Mutating a minibinder against a bacterial GIY-YIG domain-containing protein

Target sequence: MKKGGHVYIMANRYRGTIYIGVTSSLPHRVLQHRTGAGSDFCAQYGCDQLVLAERFNSIDEAIQREKQLKKWNRDWKIRLIEEQNPDWEDRFADLVML

Starting binder: QKSIFNFKNIDARIEFPADRAIETLIEIIKKAKSPKADDEEAREDIINLIAKLIGLLLVLAEEIKKKKKAQ

The predicted pose of the binder on its target:
């Protein structure tokens, strides 16, 4: 059984403020953000909705992807989200149902 | 990946997350009883499963509330 990693994006509203993170424990990390115990940024701006997650076979690959995405301009990040989630729906329920 | 929001039947919206929660709890118990339960990786897995269970229970609570309003 291979432990993977995720790059994920939290948001506070449709095309709103976004937070990009990386984790090997996606349900746990997203729950922390939703309860205000995640990052100061997410707590300050209310980024409690999971709008995108990308799975990688290793945490190292996820870390490299996160670094890449953080260099992207906002329009590119919005396009990435809307490719799979055009309405920026909160995906937390879907995540925990896996 | 199918969203639970695609279910048309409100009873299925309760039953499915309830079944998943039971499965998740069973998995937690199995991992906690493993000889390797004290490994850092195993502890992280258990914590992640607990977070998943909490999430499932929150989903279930909301669907129960919706069912009561529909009655």
């Amino acid at each position: 059984m291979k432990k993977g990693g995720h790059v994920y994006i939290m948001a506070n509203r449709y095309r709103g403020t976004i937070y990009i993170g990386v984790t090997s424990s996606l349900p746990h990390r997203v729950l922390q953000h939703r309860t205000g115990a995640g990052s100061d940024f997410c707590a300050q701006y209310g980024c409690d909705q999971l709008v995108l997650a990308e799975r990688f076979n290793s945490i190292d690959e996820a870390i490299q992807r996160e670094k890449q995405l953080k260099k992207w301009n906002r329009d590119w990040k919005i396009r990435l989200i809307e490719e799979q989630n055009p309405d920026w729906e909160d995906r937390f329920a879907d995540l925990v149902m896996l | 990946q199918k969203s639970i929001f695609n279910f048309k039947n409100i009873d299925a919206r309760i039953e499915f997350p309830a079944d998943r929660a039971i499965e998740t709890l069973i998995e937690i118990i199995k991992k906690a009883k493993s000889p390797k339960a004290d490994d850092e990786e195993a502890r992280e897995d258990i914590i992640n499963l607990i977070a998943k269970l909490i999430g499932l229970l929150l989903v279930l609570a909301e669907e129960i509330k919706k069912k009561k309003k529909a009655q």

All structures and binding effects described here are computed predictions, and none has been measured.

Design 1. The binder takes threonine in place of Ile4 and glutamate in place of Ala51. Predicted affinity decreases relative to the starting sequence, which remains the incumbent. Originally, Ile4 in the N-terminal loop rests against target Ala93 and Met97, and Ala51 in the second helix against target His28. The mutant cannot be placed reliably on the target, and either polar replacement could be responsible.

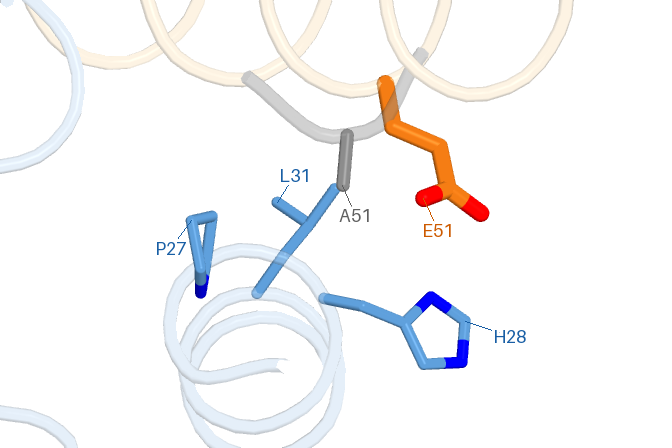
Glutamate in place of Ala51 near target Pro27, His28 and Leu31, with the old side chain gray, the new one orange and target residues blue. Dashes in these pictures mark polar contacts in a single prediction; some don't hold up in repeat predictions, and the text doesn't count them.

Design 2. Threonine in place of Ile4 is tested alone. Predicted binding is essentially unchanged, and the incumbent stays. Thr4 gives up the contacts with target Ala93 and Met97, so these appear dispensable. That points to Glu51 as the likelier problem in design 1.

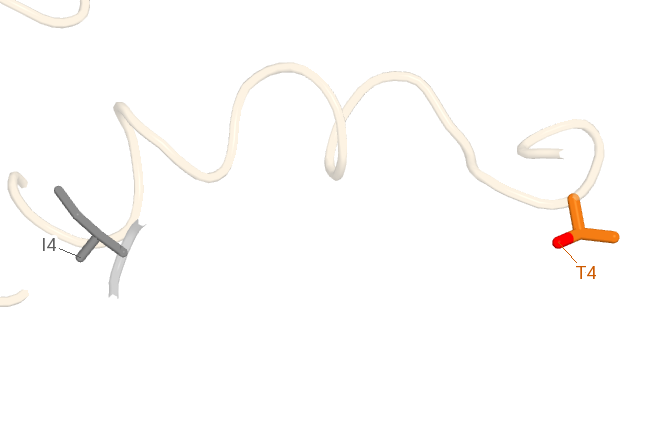
Threonine in place of Ile4, with the old binder overlaid on the new pose and no target residue close enough to draw.

Design 3. With serine in place of Glu44, predicted affinity holds about level. The glutamate only grazes target Lys3 and Ser24, whereas the serine hydrogen-bonds to Lys3. An exposed hydrogen bond competes with water, which may be why this one brings no clear gain. The mutation is not kept.

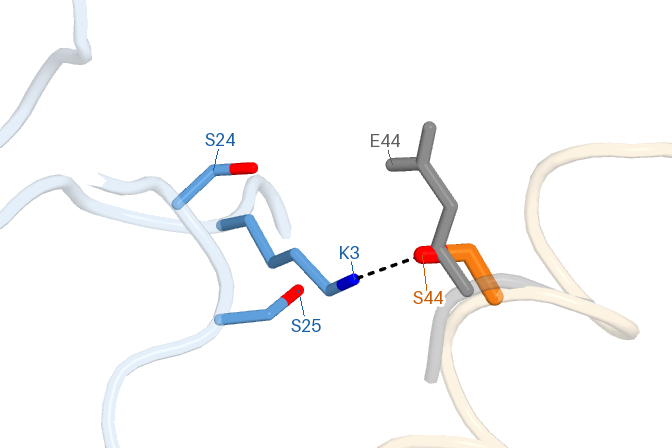
Serine in place of Glu44, beside target Lys3, Ser24 and Ser25.

Design 4. This design has tyrosine in place of Arg20 and methionine in place of Ile54. It is expected to be a weaker binder and is dropped. In the incumbent, Arg20 reaches from the first helix to hydrogen-bond with the backbone of target Met97 and Leu98, while Ile54 lies against target Leu31. The mutant has no dependable pose. Tyrosine lacks arginine's charge and multiple hydrogen-bond donors, a plausible cause, though Met54 may contribute.

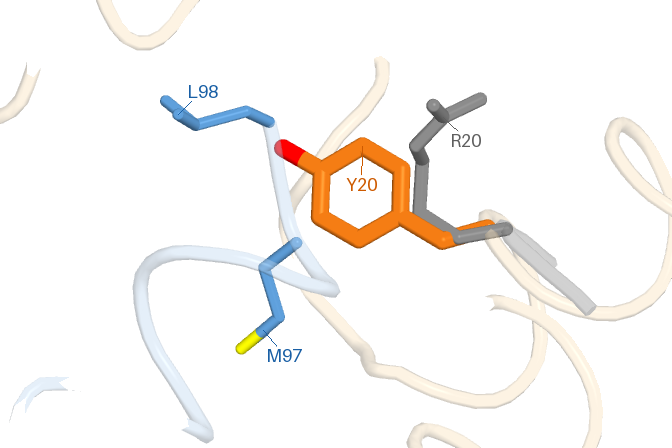
Tyrosine in place of Arg20, with target Met97 and Leu98.

Design 5. The mutations are tyrosine in place of Phe5 and aspartate in place of Ala51. Predicted binding is reduced, so neither is retained. Phe5 had touched target Ala93 and Ala51 had touched His28, but the mutant's placement is too uncertain to assign contacts. A second acid at position 51 suggests a poor fit for charge or bulk there, although the tyrosine is not tested separately.

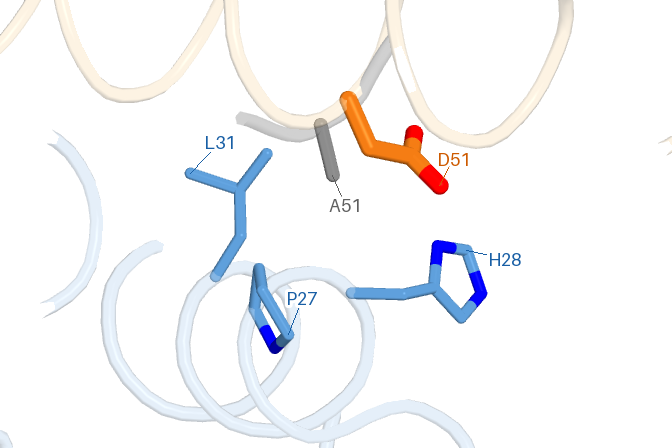
Aspartate in place of Ala51, facing target Pro27, His28 and Leu31.

Design 6. The binder receives arginine in place of Ile4 and proline in place of Arg20. Predicted affinity decreases, and the incumbent stands. No trustworthy pose emerges. Proline cannot supply Arg20's hydrogen bonds to the target backbone and tends to distort helices, while Arg4 puts a charge where isoleucine met target Ala93 and Met97. Either could explain the result.

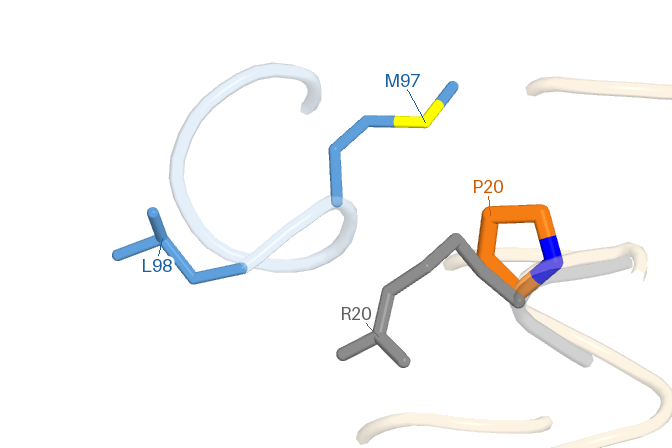
Proline in place of Arg20, near target Met97 and Leu98.

Design 7. Threonine in place of Ser3 is paired with methionine in place of Val59. Predicted binding is about the same, and the pair is not adopted. Thr3 loses the serine's faint contact with target Asp94, and Met59 meets target Ala93 as valine did. The pose shifts, adding a hydrogen bond from binder Glu41 to the backbone of target Met1 and a contact between binder Lys52 and target Pro27, without net benefit.

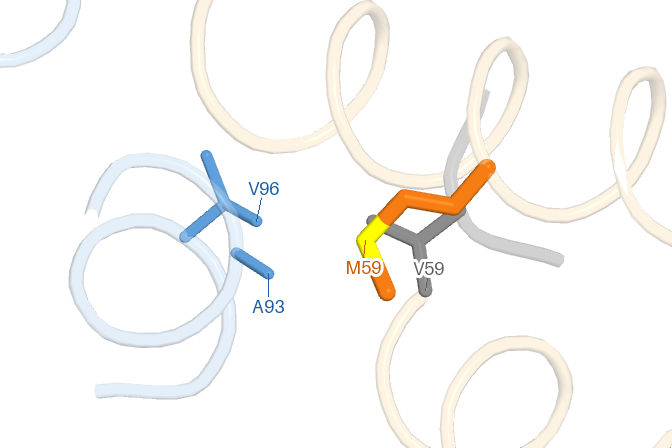
Methionine in place of Val59, beside target Ala93 and Val96.

Design 8. With glutamate in place of Asp45 and asparagine in place of Ala51, the design is expected to be a weaker binder and is set aside. Asp45 had formed a salt bridge with target Lys3, and Ala51 had sat against target His28. The new pose is unreliable. Glu45 preserves the charge and Asn51 adds none, so size or polarity at position 51 may matter beyond charge. The longer reach of Glu45 remains another possible cause.

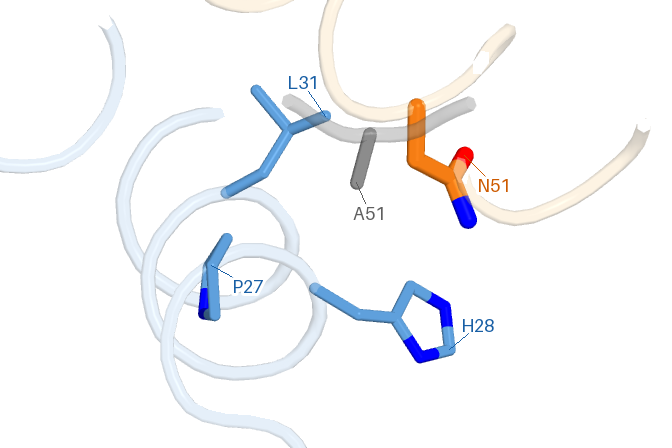
Asparagine in place of Ala51, next to target Pro27, His28 and Leu31.

Design 9. Lysine in place of Ser3 leaves predicted affinity about where it was. Serine brushes target Asp94, but the lysine finds no lasting partner despite its complementary charge, perhaps because the loop is mobile. The starting sequence remains the incumbent.

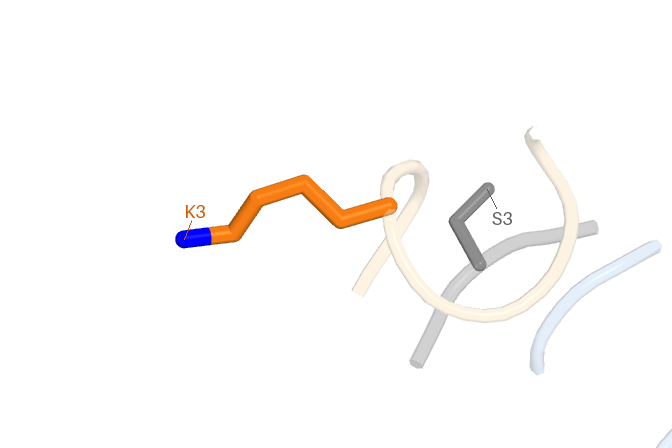
Lysine in place of binder Ser3, with the old binder overlaid on the new pose and no target residue within drawing range.

Design 10. The single mutation is asparagine in place of Lys2. Predicted affinity increases, and this becomes the incumbent. The lysine had only skimmed target Asp94. In a shifted pose, Asn2 nestles against target Glu54 and Phe56 and hydrogen-bonds to the backbone of Arg55, through both its main chain and its side chain. Binder Ile4 gains a main-chain hydrogen bond with target Ala53 and touches Ala53 and His6, while binder Phe16 loses target Met97. The short amide seems to help the loop settle along the target backbone.

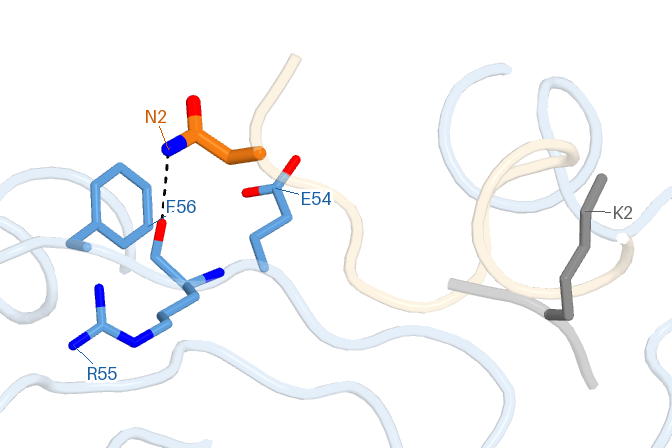
Asparagine in place of binder Lys2, with target Glu54, Arg55 and Phe56 and the old binder overlaid on the new pose.

Design 11. Threonine goes in place of Asn48 and glutamate in place of Lys65. Predicted binding is improved, and both are carried forward. Asn48 had touched target Ser25 and hydrogen-bonded to the backbone of His28. Thr48 instead hydrogen-bonds to Ser25 and leans on Pro27, a neighborhood suited to a hydroxyl paired with a methyl group. Binder Ile4 also gains target Leu98. Position 65 makes no persistent contact either way, but an indirect contribution cannot be excluded.

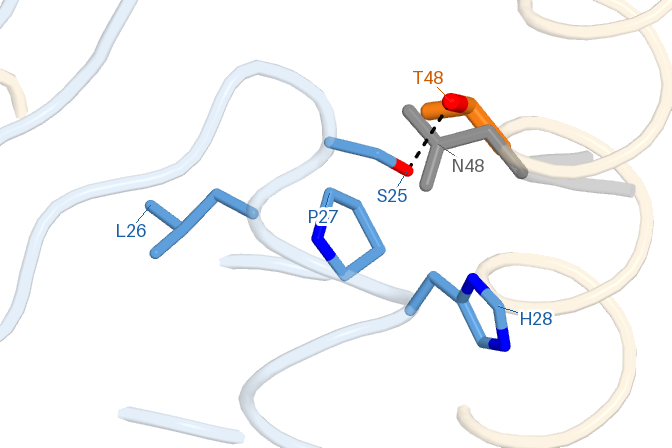
Threonine in place of Asn48, among target Ser25, Leu26, Pro27 and His28.

Design 12. The loop takes glutamine in place of Asn2 and tyrosine in place of Phe5. Predicted affinity decreases, and design 11 remains the incumbent. There, Phe5 is surrounded by target Leu50, Ala53, Arg91, Asp94 and Leu95. In the mutant the pose shifts, neither new residue holds a contact, and Ile4 loses target His6 and Ala53. The longer amide or the added hydroxyl may keep the loop from seating.

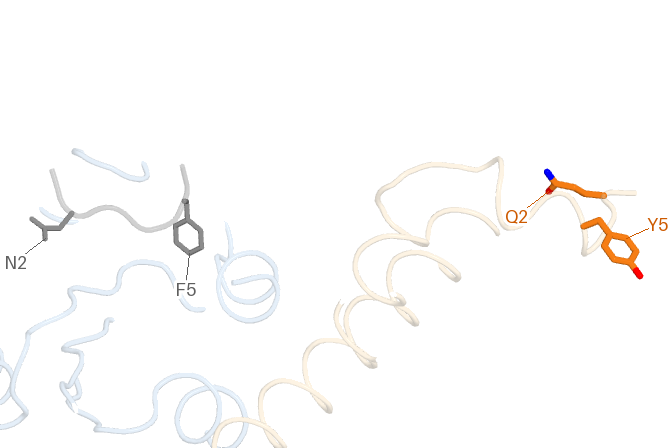
Tyrosine in place of Phe5 and glutamine in place of Asn2, with the old binder overlaid on the new pose and no target residue near enough to draw.

Design 13. This design carries leucine in place of Ser3 and methionine in place of Ile54. It is expected to be a much weaker binder and is discarded. Leu3, like the serine, makes only glancing contacts, and Met54 still meets target Leu31. However, Asn2 loses target Glu54 and a hydrogen bond to Arg55, and Ile4 loses its bond to Ala53. Binder Phe7 gains target Arg91, but binder Lys31 comes near the like-charged target Lys2. A disturbed loop may explain the drop, though both designs containing Met54 have fared poorly.

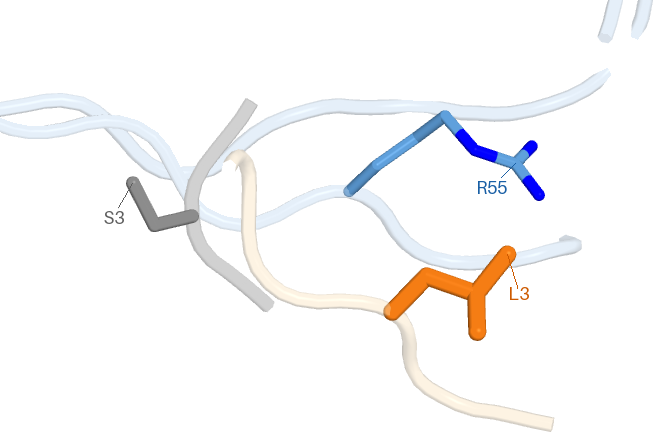
Leucine in place of binder Ser3, near target Arg55, with the old binder overlaid on the new pose.

Design 14. Tryptophan in place of Phe5 comes with tyrosine in place of Val59. Predicted binding is sharply reduced, and the incumbent stays. Tyr59 keeps target Ala93 and adds Met97, which binder Phe16 also regains as the pose shifts. But Trp5 holds none of phenylalanine's contacts, and Asn2 loses target Glu54 and Arg55. The larger ring may not fit at position 5, or Tyr59 may displace the binder.

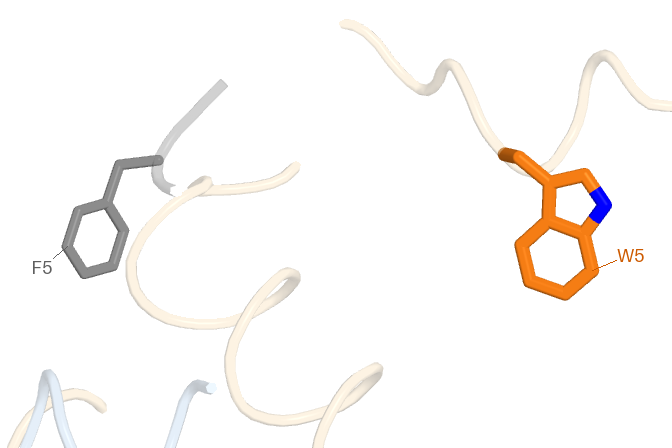
Tryptophan in place of Phe5, with the old binder overlaid on the new pose and no target residue close enough to show.

Design 15. The mutations are isoleucine in place of Pro17 and aspartate in place of Glu41. Predicted affinity increases greatly, giving a new incumbent. Ile17 contacts target Met97 as proline did, while the shorter Asp41 retains only a light touch on target Lys3. The pose shifts: Asn2 leaves target Glu54 and Arg55 to contact Glu89 and form a main-chain hydrogen bond with it, and Ser3 hydrogen-bonds to target Asp94. Removing proline may regularize the first helix and improve its fit around Met97, but neither mutation is isolated.

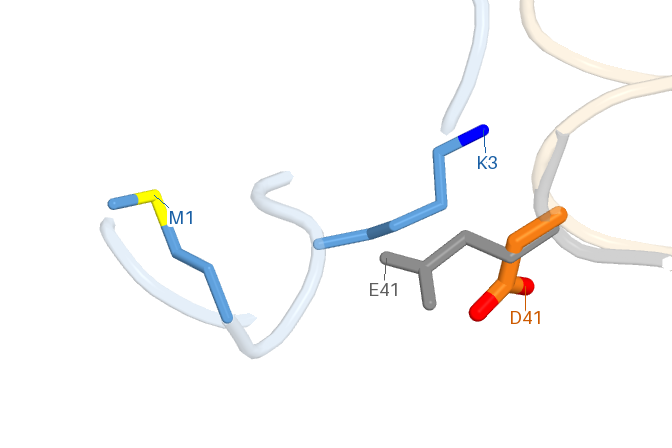
Aspartate in place of Glu41, with target Met1 and Lys3.

Design 16. With asparagine in place of Ile26 and alanine in place of Glu62, predicted affinity decreases steeply. Both are rejected. Position 26 has no steady contact before or after, and Ala62 loses only a marginal one with target Arg34, so the contacts do not account for the drop. Asparagine may destabilize the first helix, or the glutamate's charge may matter at a distance.

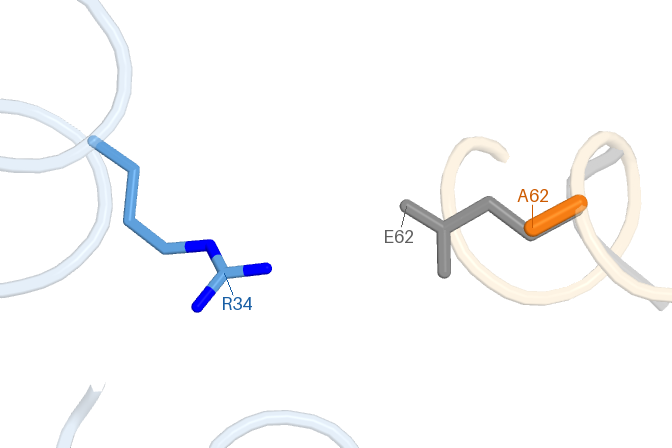
Alanine in place of Glu62, near target Arg34.

Design 17. The binder has aspartate in place of Gln1 and leucine in place of Glu44. Predicted binding is greatly reduced, so design 15 stays the incumbent. In that design, Glu44 forms a salt bridge with target Lys3 and hydrogen-bonds to Ser24. Leucine can do neither and merely grazes Ser24 and Ser25, whereas the serine of design 3 still bonded to Lys3. Asp1 loses a faint contact with target Glu89, which it may repel, and binder Asn2 and Ser3 lose their bonds to Glu89 and Asp94. Both mutations could contribute.

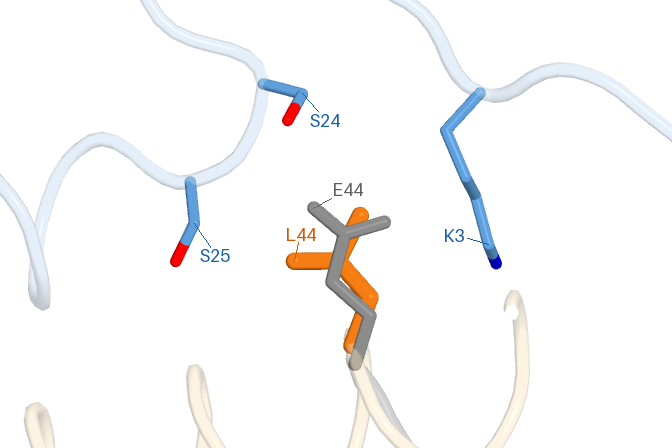
Leucine in place of Glu44, beside target Lys3, Ser24 and Ser25.

Design 18. Glycine in place of Lys30 is combined with alanine in place of Lys69. The design is expected to be a far weaker binder and is not kept. Neither position contacts the target consistently, before or after, yet Asn2 loses target Glu89 and Ile4 loses a main-chain hydrogen bond to target Asp94. The effect appears indirect, possibly because glycine loosens the first helix.

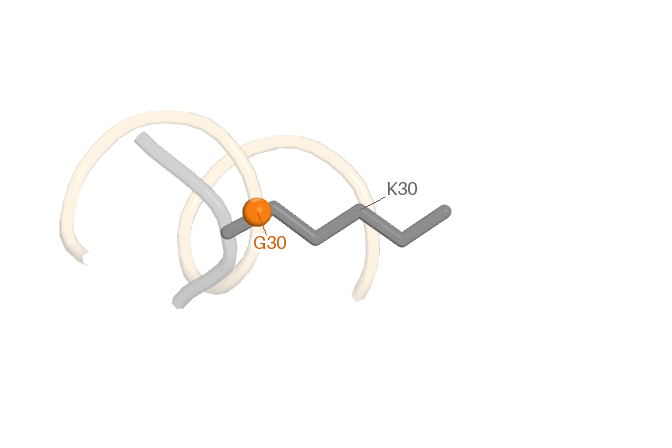
Glycine in place of Lys30, with no target residue close enough to draw.

Design 19. With lysine in place of Arg13 and threonine in place of Ile50, predicted binding is essentially unchanged, and the incumbent is retained. Lys13 gives up arginine's contact with target Met97, and position 50 stays clear of the target. Several other binder residues cover Met97, which may make this contact redundant.

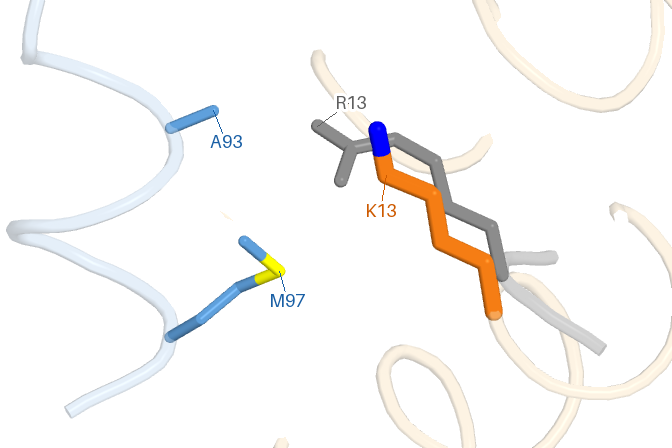
Lysine in place of Arg13, near target Ala93 and Met97.

The best overall is design 15, which carries Asn2, Ile17, Asp41, Thr48 and Glu65. Its interface is modelled with confidence, and it is expected to be a much stronger binder than the starting sequence.

Final binder: QNSIFNFKNIDARIEFIADRAIETLIEIIKKAKSPKADDEDAREDIITLIAKLIGLLLVLAEEIEKKKKAQ

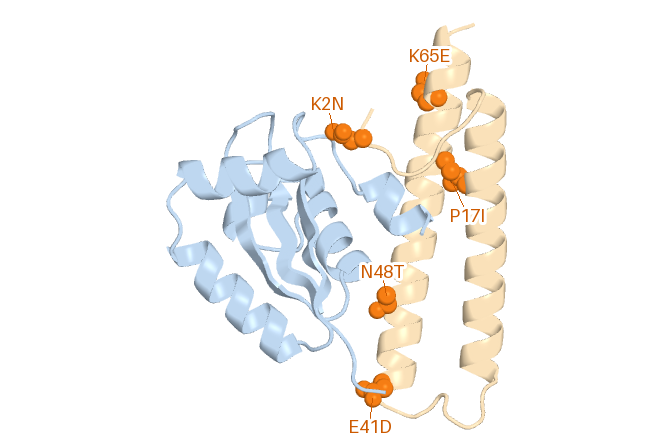
The final complex, with the target pale blue, the binder pale orange and side chains that differ from the start as orange spheres.

The predictions favor a binder that wraps the target's C-terminal segment in mostly hydrophobic side chains. Binder Phe5, Phe7, Phe16, Ile17 and Leu56 gather around target Met97, and Val59 meets Phe92 and Ala93. Arg20 and Lys52 supply long, basic hydrogen-bond donors to the backbone of target Met97 and Leu98, respectively. In the N-terminal loop, small polar residues suit positions 2 and 3, with Asn2 bonding to target Asn85 and Glu89, and Ser3 to Asp94.

Along the second helix, the models favor acids at positions 44 and 45 opposite target Lys3, threonine at 48 for Ser25 and Pro27, alanine at 51 against Pro27 and His28, and isoleucines at 47 and 54 against His28 and Leu31.

The predictions argue against larger polar residues at 51, larger rings at 5, replacing Arg20, a hydrophobic residue at 44, and helix-weakening residues even away from the interface. These cautions rest on paired mutations, so blame for any single position remains an inference.